The target is the putative catalytic core domain of a MazG NTP pyrophosphohydrolase from Oscillatoriales. Its binding site is a largely nonpolar helical surface with an adjoining loop, and the design is a 94-residue minibinder.

Target sequence: MNLAEYQQQAEKTYQPPSNLENSLAYITWVLGVSAKAGELSWRVTQLINESDGEMDYQTTLQIMDVMGFILWNMSQLASELKINLSDIAVSNLQKVAQLDNP

Starting binder: VSPGFEFLDPEELSVEELAEYRERVLEEIRAVVRRGEDPAELFLSLVETSLQQRVLAGEMSYSSPSEYFAGLQQVAIDILHDPDFQRLMAEARQ

Co-folded model of the target and the binder:
């Protein structure tokens, strides 16, 4: 699955309210990114405190699930703003390549 | 926002003050949208106020910043699907 295909499928997982202009819906996705980013940090903190920093398979699965929801909220935000996820990825890689300054 | 409108911190308000503040925020959203201005900051305040109302009613709780933002997201989604809010936005944009 490529990013464009993912974004199309992710759009199908949420039905916007009928009869509402979606000028405010982008706020919901920003809140979701913040929620899931905080959850990711929380899980890493628990790993350090409870498992001596050992990364096991179950912890890896939990992190993957949270990363998936970060991606999902970002994809919904992109769709709300009429931005392609693939374009976001390309633009970001171009900026990262410019930061290659040891 | 209109002259004289002030943002309040919902966590410092009583149940009665929250209800009054929520109504003031809704009326300011109506006014801002009628003027063609961006209601986003007011909508966030409506979400925060509504979350606090649910917390004081025992319908929601949070113990971390992550849970707080998840609660805000759920309340924001609920408001966008609320027919009364949809009607307010539709009427204000006419």
């Amino acid at each position: 699955m490529n990013l464009a295909e993912y974004q199309q499928q992710a759009e199908k997982t949420y039905q916007p309210p009928s009869n509402l202009e979606n000028s405010l819906a982008y706020i919901t996705w920003v809140l979701g990114v913040s929620a899931k980013a905080g959850e990711l940090s929380w899980r890493v903190t628990q790993l350090i405190n409870e498992s001596d920093g050992e990364m096991d398979y179950q912890t890896t699965l939990q992190i993957m699930d949270v990363m998936g929801f970060i991606l999902w909220n970002m994809s919904q935000l992109a769709s709300e703003l009429k931005i392609n996820l693939s374009d976001i990825a390309v633009s970001n890689l171009q900026k990262v390549a410019q930061l290659d300054n040891p | 926002v209109s002259p004289g409108f002030e943002f309040l911190d919902p966590e410092e308000l009583s149940v009665e003050e929250l209800a009054e503040y929520r109504e003031r925020v809704l009326e300011e959203i109506r006014a801002v949208v009628r003027r063609g201005e961006d209601p986003a900051e007011l909508f966030l305040s409506l979400v925060e106020t509504s979350l606090q109302q649910r917390v004081l009613a025992g319908e929601m709780s949070y113990s971390s910043p992550s849970e707080y933002f998840a609660g805000l997201q759920q309340v924001a989604i609920d408001i966008l699907h609320d027919p009364d809010f949809q009607r307010l936005m539709a009427e204000a944009r006419q």

The target's loop runs from Y14 to S23, and the helical surface spans L24 to W42, joined by N73. The binder meets them mainly through its third and fourth helices. All structures and binding effects here are computed, and only experiments could confirm them. Each step is compared with the baseline, the best design up to that point.

Q: What does F43L+S66T+M89L do to the starting binder?

A: It is predicted to impair binding severely. In the baseline, binder F43 in helix 2 rests on target L24 and I27, S66 in helix 3 hydrogen-bonds to the backbone of A35 and E39, and M89 in helix 4 grazes L24. The variant has no reliable placement on the target, so the responsible mutation cannot be identified.

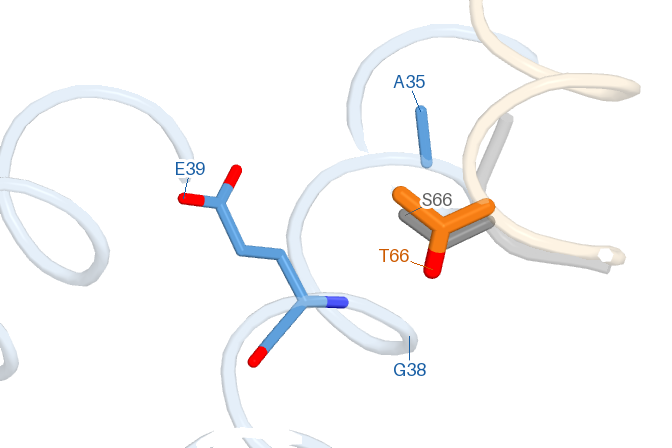
S66T beside target A35, G38 and E39, with the old side chain gray, the new one orange and target residues blue, as in all close-ups. Dashes in these pictures mark polar contacts in a single prediction; a bond that most other predictions lack is treated as absent in the text.

Q: How about I77L+F85V, in helices 3 and 4?

A: This is expected to hurt. Binder L77 keeps the contact with target T28 and adds Y14, but V85 loses the phenylalanine's hold on L24. Valine may be too short to cover that nonpolar patch.

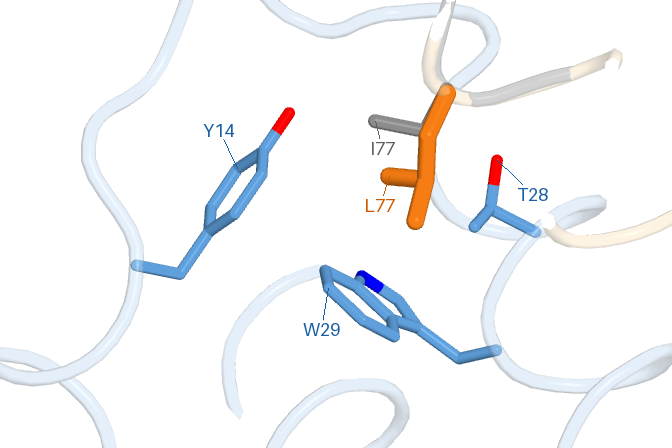
I77L near target Y14, T28 and W29.

Q: What happens with Q73S+A76L, both in helix 3?

A: The pair is predicted to be strongly deleterious, leaving no credible bound pose. Binder Q73 had lain against target L31 and G32, hydrogen-bonding to the T28 backbone and to target N73. Serine probably cannot reach as far, while leucine may crowd the spot where A76 only brushed T28 and L31.

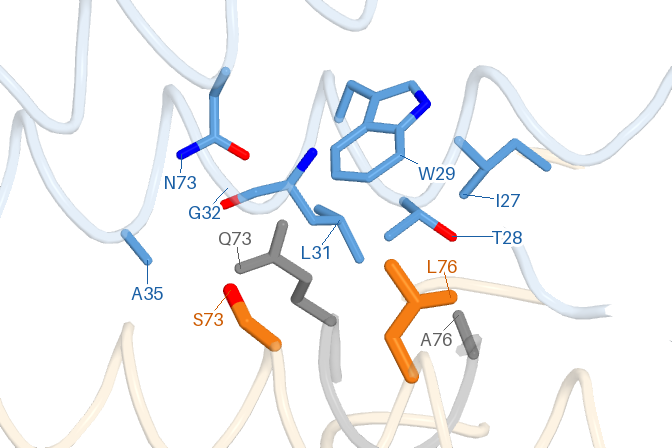
Q73S+A76L with target T28, L31, G32 and N73.

Q: And S66R+A70S, near the start of that helix?

A: These mutations are predicted to impair binding. Binder R66 stretches along target G38, E39 and W42 but gives up serine's backbone hydrogen bonds, and it forms no salt bridge with E39 in exchange. S70, like the alanine, hardly meets A35.

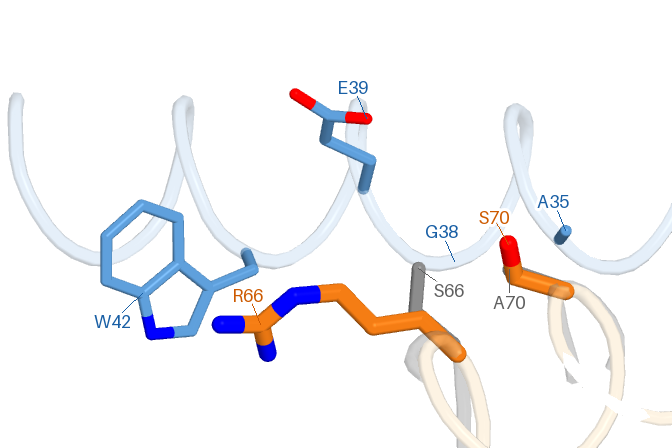
S66R+A70S facing target A35, G38, E39 and W42.

Q: Where does L72V+L80F take us?

A: It is expected to hurt badly. Binder L72 had covered target L31, and L80 had nestled among L20, L24 and A25. The complex can no longer be modelled with confidence; a gap at 72, crowding at 80, or both could be the cause.

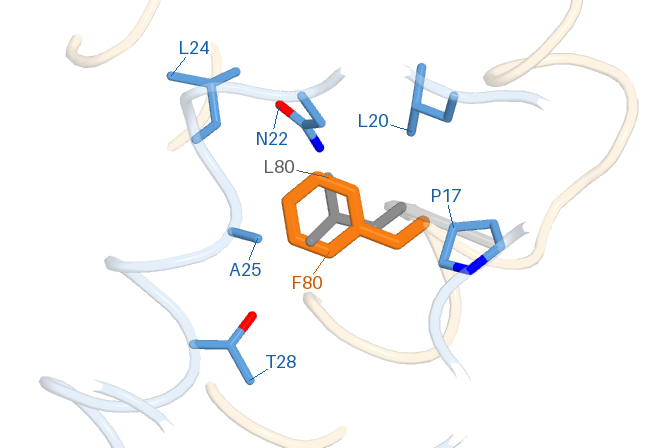
L80F among target L20, L24 and A25.

Q: What does F69A do on its own?

A: It is predicted to be deleterious. Alanine in this helix 3 position still touches target S34 and A35 but loses L31, suggesting that the ring supplies useful hydrophobic reach. Elsewhere, binder S66 loses its hydrogen bond to A35, while H81 gains one to Y14.

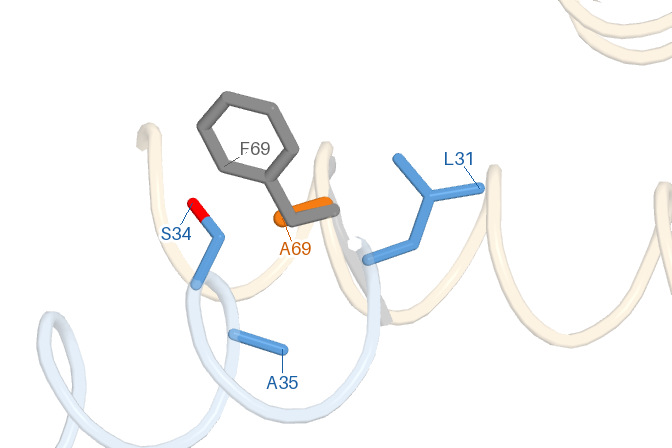
F69A opposite target L31, S34 and A35.

Q: And F69Y, at the same position?

A: Tyrosine is predicted to improve binding, so F69Y enters the baseline. The ring sits on target L31, S34 and A35 as before. No new hydrogen bond appears, and the contacts do not explain the gain.

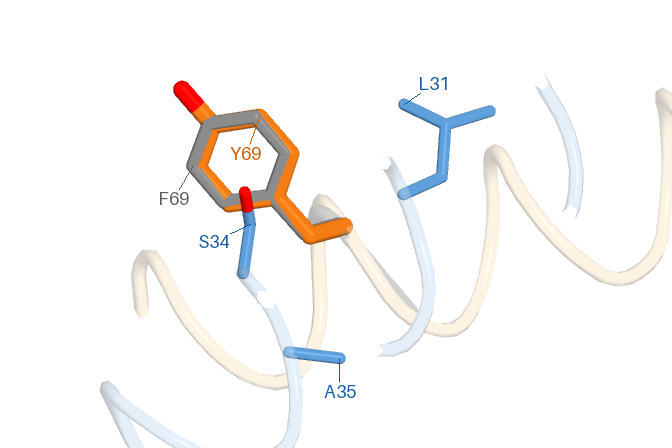
F69Y opposite target L31, S34 and A35.

Q: What follows from I29M+Y69A+H81E?

A: The combination is predicted to impair binding greatly. Binder position 29, in helix 1, stays off the interface, and A69 again loses target L31. At the end of helix 3, H81 had touched Y14 and P17 and hydrogen-bonded to the Q15 backbone; E81 contacts and hydrogen-bonds only to Y14. Binder Q86 picks up P17, but F85 leaves L24 and R93 loses its bond to S23, so the damage may be spread widely.

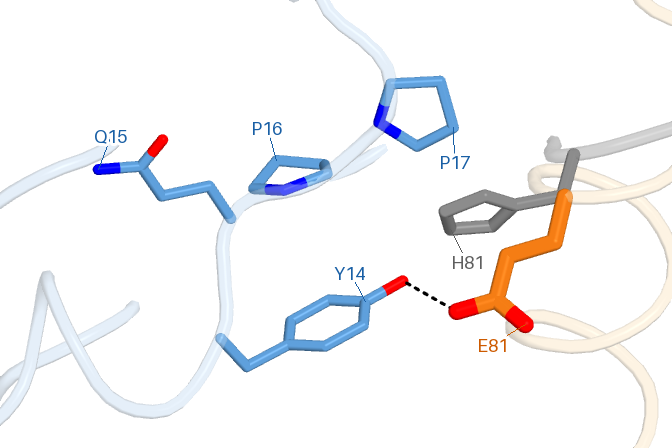
H81E beside target Y14, Q15 and P17.

Q: How does L72Y+L80Y+Q86R fare?

A: It is predicted to be highly deleterious, with no dependable pose. The binder's leucines had fitted against target L31 and the patch around L24, while Q86 in helix 4 lay on L20. All the replacements are larger, so crowding is plausible.

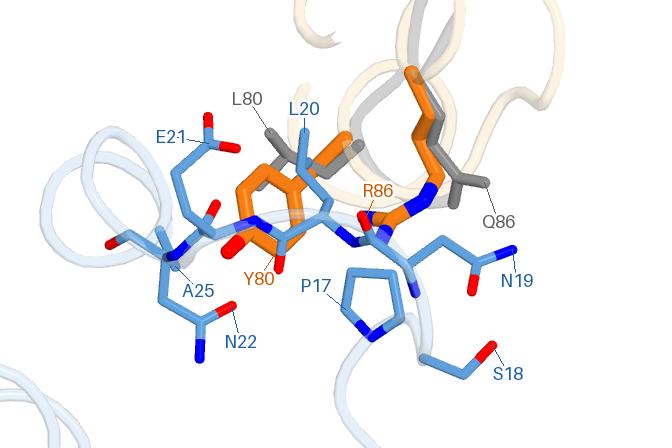
L80Y+Q86R near target L20, E21 and A25, with the variant laid onto the earlier design's pose.

Q: What about Y68R+A90N, in helices 3 and 4?

A: This step is expected to help, and both mutations are carried forward. Binder N90 hydrogen-bonds to the backbone of target N19, where alanine made no lasting contact. An amide suits an exposed loop backbone, although R68, which like the tyrosine does not engage the target, could contribute indirectly.

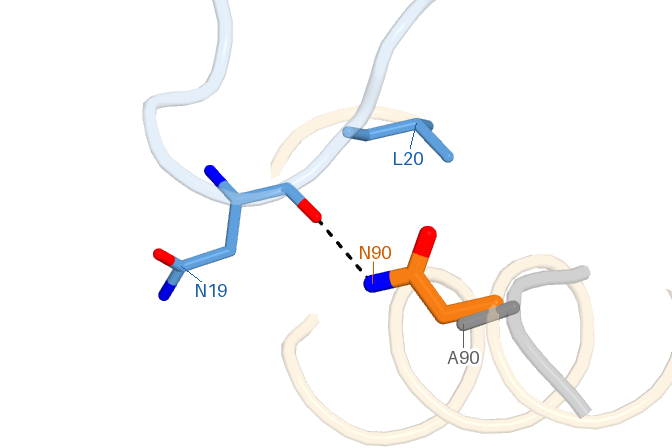
A90N next to target N19 and L20.

Q: What comes of S66F+A76G+I77Q, all along helix 3?

A: The set is predicted to be beneficial and joins the baseline. Binder F66 extends serine's contacts with target A35 and G38 to E39 and W42. Q77 keeps the contact with T28, adds Y14, and hydrogen-bonds to both, while G76 only skims T28. Elsewhere, binder F85 gains L20, L80 loses N22, and R93 trades a backbone hydrogen bond with E21 for a salt bridge. A ring beside tryptophan and an amide beside hydroxyl groups both make sense, but neither is tested alone.

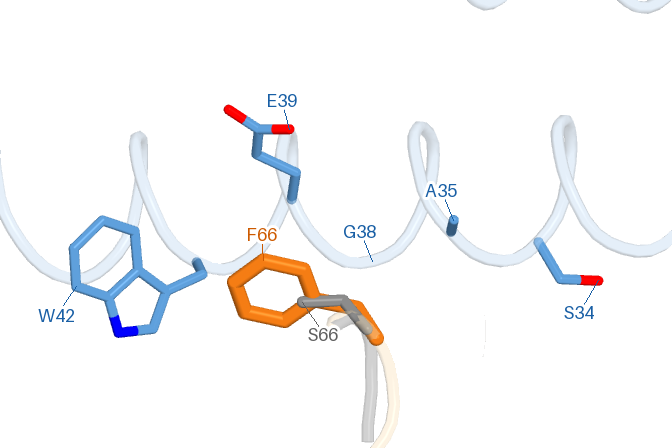
S66F with target A35, G38, E39 and W42.

Q: What is the effect of A70S+L72Y?

A: It is expected to hurt a great deal. Binder S70 remains at the fringe of target A35, and Y72 still meets L31, yet F85 and Q86 both lose L20. The larger ring might shift the binder, though serine could share the blame.

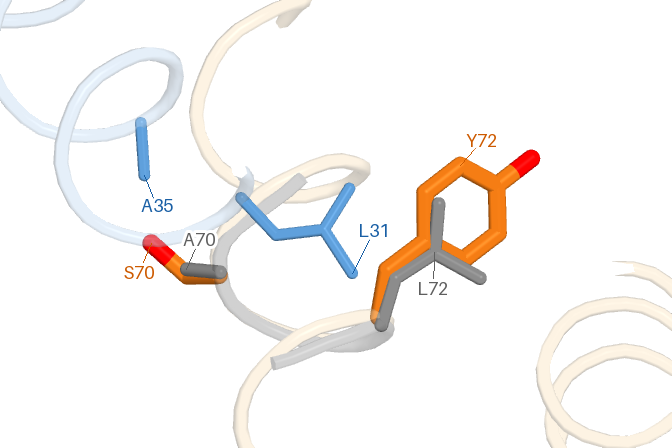
L72Y+A70S near target L31 and A35.

Q: How does the design respond to F66S+Y69L?

A: The pair is predicted to impair binding. Binder S66 retains only target G38, giving up A35, E39 and W42, and L69 keeps S34 and A35 but misses L31. The smaller side chains seem to leave this surface poorly covered.

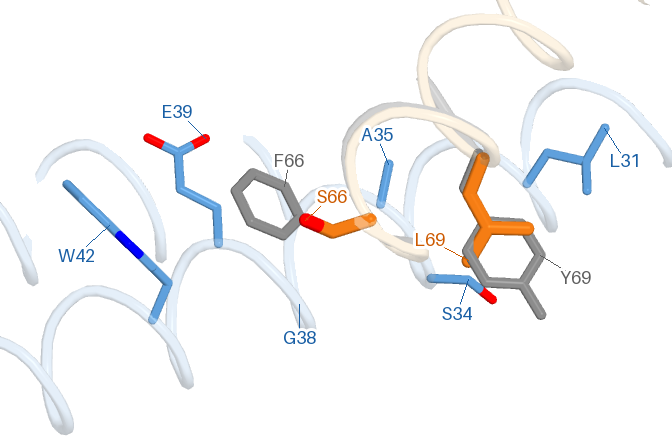
F66S+Y69L across from target L31, A35, G38 and W42.

Q: What does F66Y do?

A: It is predicted to be neutral, and F66 stays. Tyrosine covers the same target residues, A35, G38, E39 and W42, so the hydroxyl appears to be tolerated without adding anything.

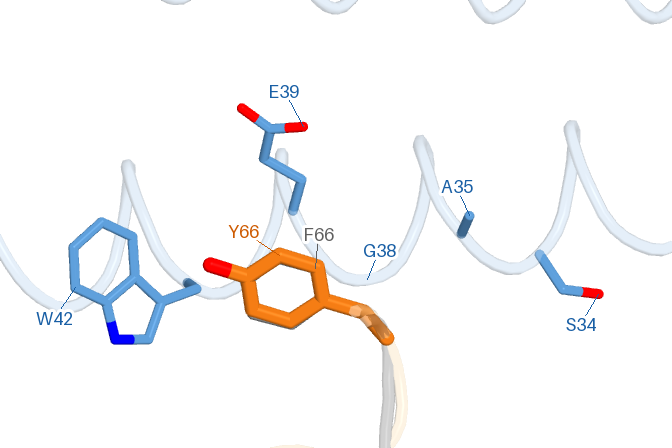
F66Y against target A35, G38, E39 and W42.

Q: What about R93Y, at the end of helix 4?

A: Predicted binding is essentially unchanged, and the baseline stands. Binder R93 had a salt bridge to target E21 and a hydrogen bond to S23, whereas tyrosine leans on N22. The new contact may compensate, or those polar bonds may be worth little.

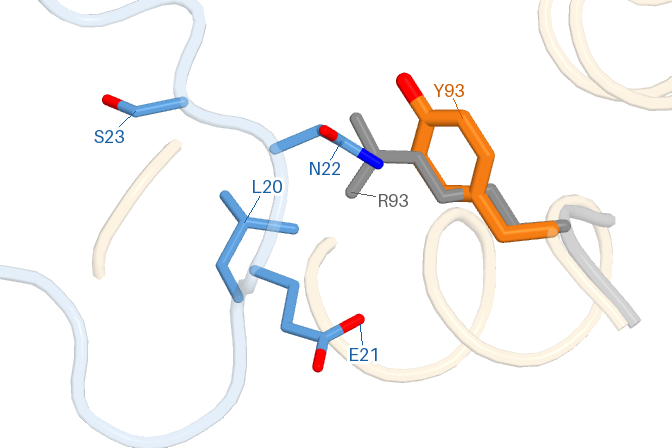
R93Y by target E21, N22 and S23.

Q: How does Y69V+Q77F+H81R turn out?

A: It is predicted to be strongly deleterious. Binder V69 keeps target L31 and A35 but loses S34. F77 adds W29 yet cannot make glutamine's hydrogen bonds to Y14 and T28, and R81 drops the Q15 backbone bond and only grazes Y14 and P17. Binder F85 also loses L20, and R93 its salt bridge. The extra aromatic contact apparently cannot offset these losses.

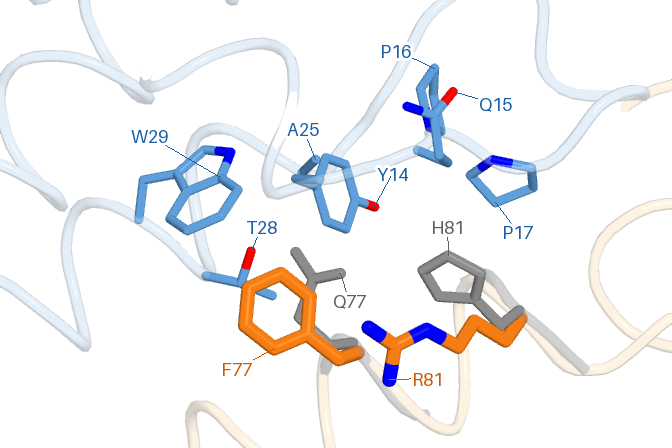
Q77F+H81R with target Y14, Q15, P17, T28 and W29.

Q: What happens with L72K+F85D?

A: This is expected to hurt. Binder K72 still lies against target L31, presumably through its hydrocarbon stem, but D85 abandons L20 and L24, and R93 loses its bond to S23. A short, charged side chain is a poor match for leucines, which may account for the decline.

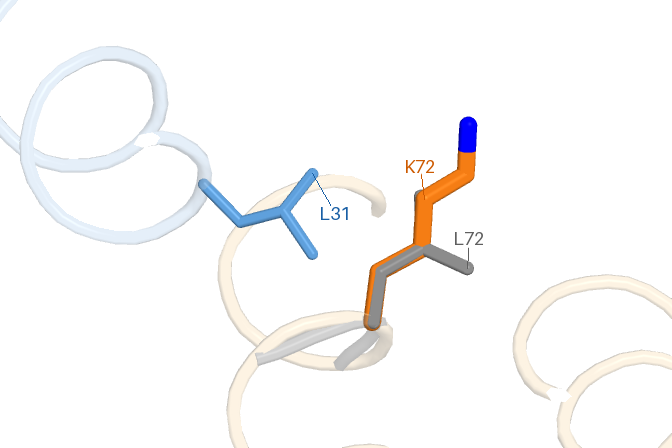
L72K beside target L31.

Q: And R93K?

A: Lysine is predicted to be neutral, so arginine remains. Binder K93 only brushes target E21, with neither the salt bridge nor the S23 hydrogen bond. Together with R93Y, this suggests that those bonds contribute little.

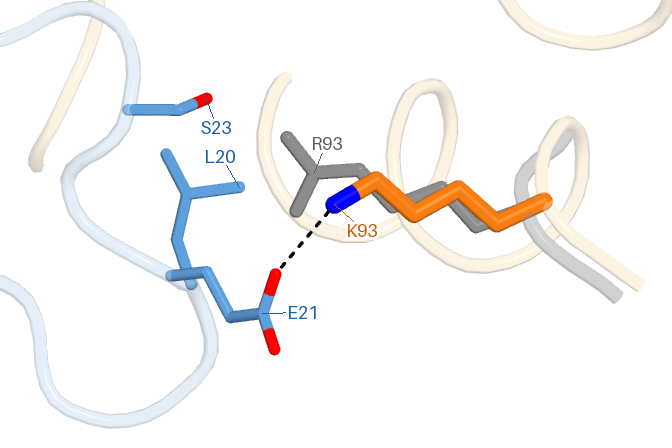
R93K near target E21 and S23.

The best design overall carries S66F+Y68R+F69Y+A76G+I77Q+A90N. It has a confidently modelled interface and is predicted to bind far better than the starting binder.

Final binder: VSPGFEFLDPEELSVEELAEYRERVLEEIRAVVRRGEDPAELFLSLVETSLQQRVLAGEMSYSSPFERYAGLQQVGQDILHDPDFQRLMNEARQ

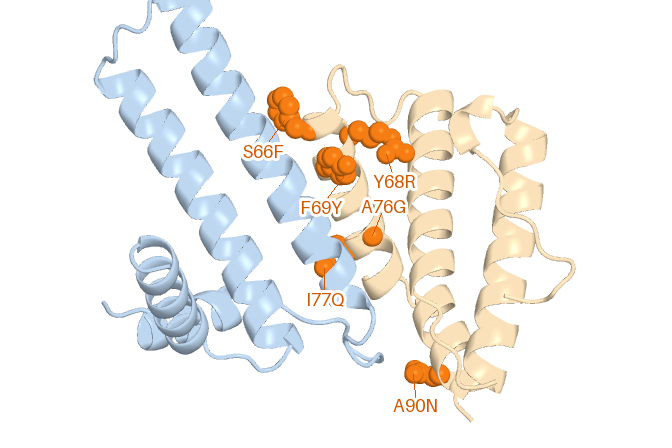
The whole final complex, with the target pale blue, the binder pale orange and side chains that differ from the start as orange spheres.

So what does this target want? The predictions favor aromatic cover on its helix: phenylalanine or tyrosine at binder position 66, over G38 and W42, and tyrosine at 69, over L31, S34 and A35. They favor keeping L72 against L31, and F43, L80 and F85 around L24. Polar contacts come from binder Q73 to target T28 and N73, Q77 to Y14 and T28, H81 to the Q15 backbone, and N90 to the N19 backbone. Position 93 accepts arginine, lysine or tyrosine.

The predictions disfavor shrinking position 69. With less certainty, since these mutations come only in combinations, they also argue against small or charged residues at 85, rings at 72 or 80, bulk at 76, and replacing Q73 or H81.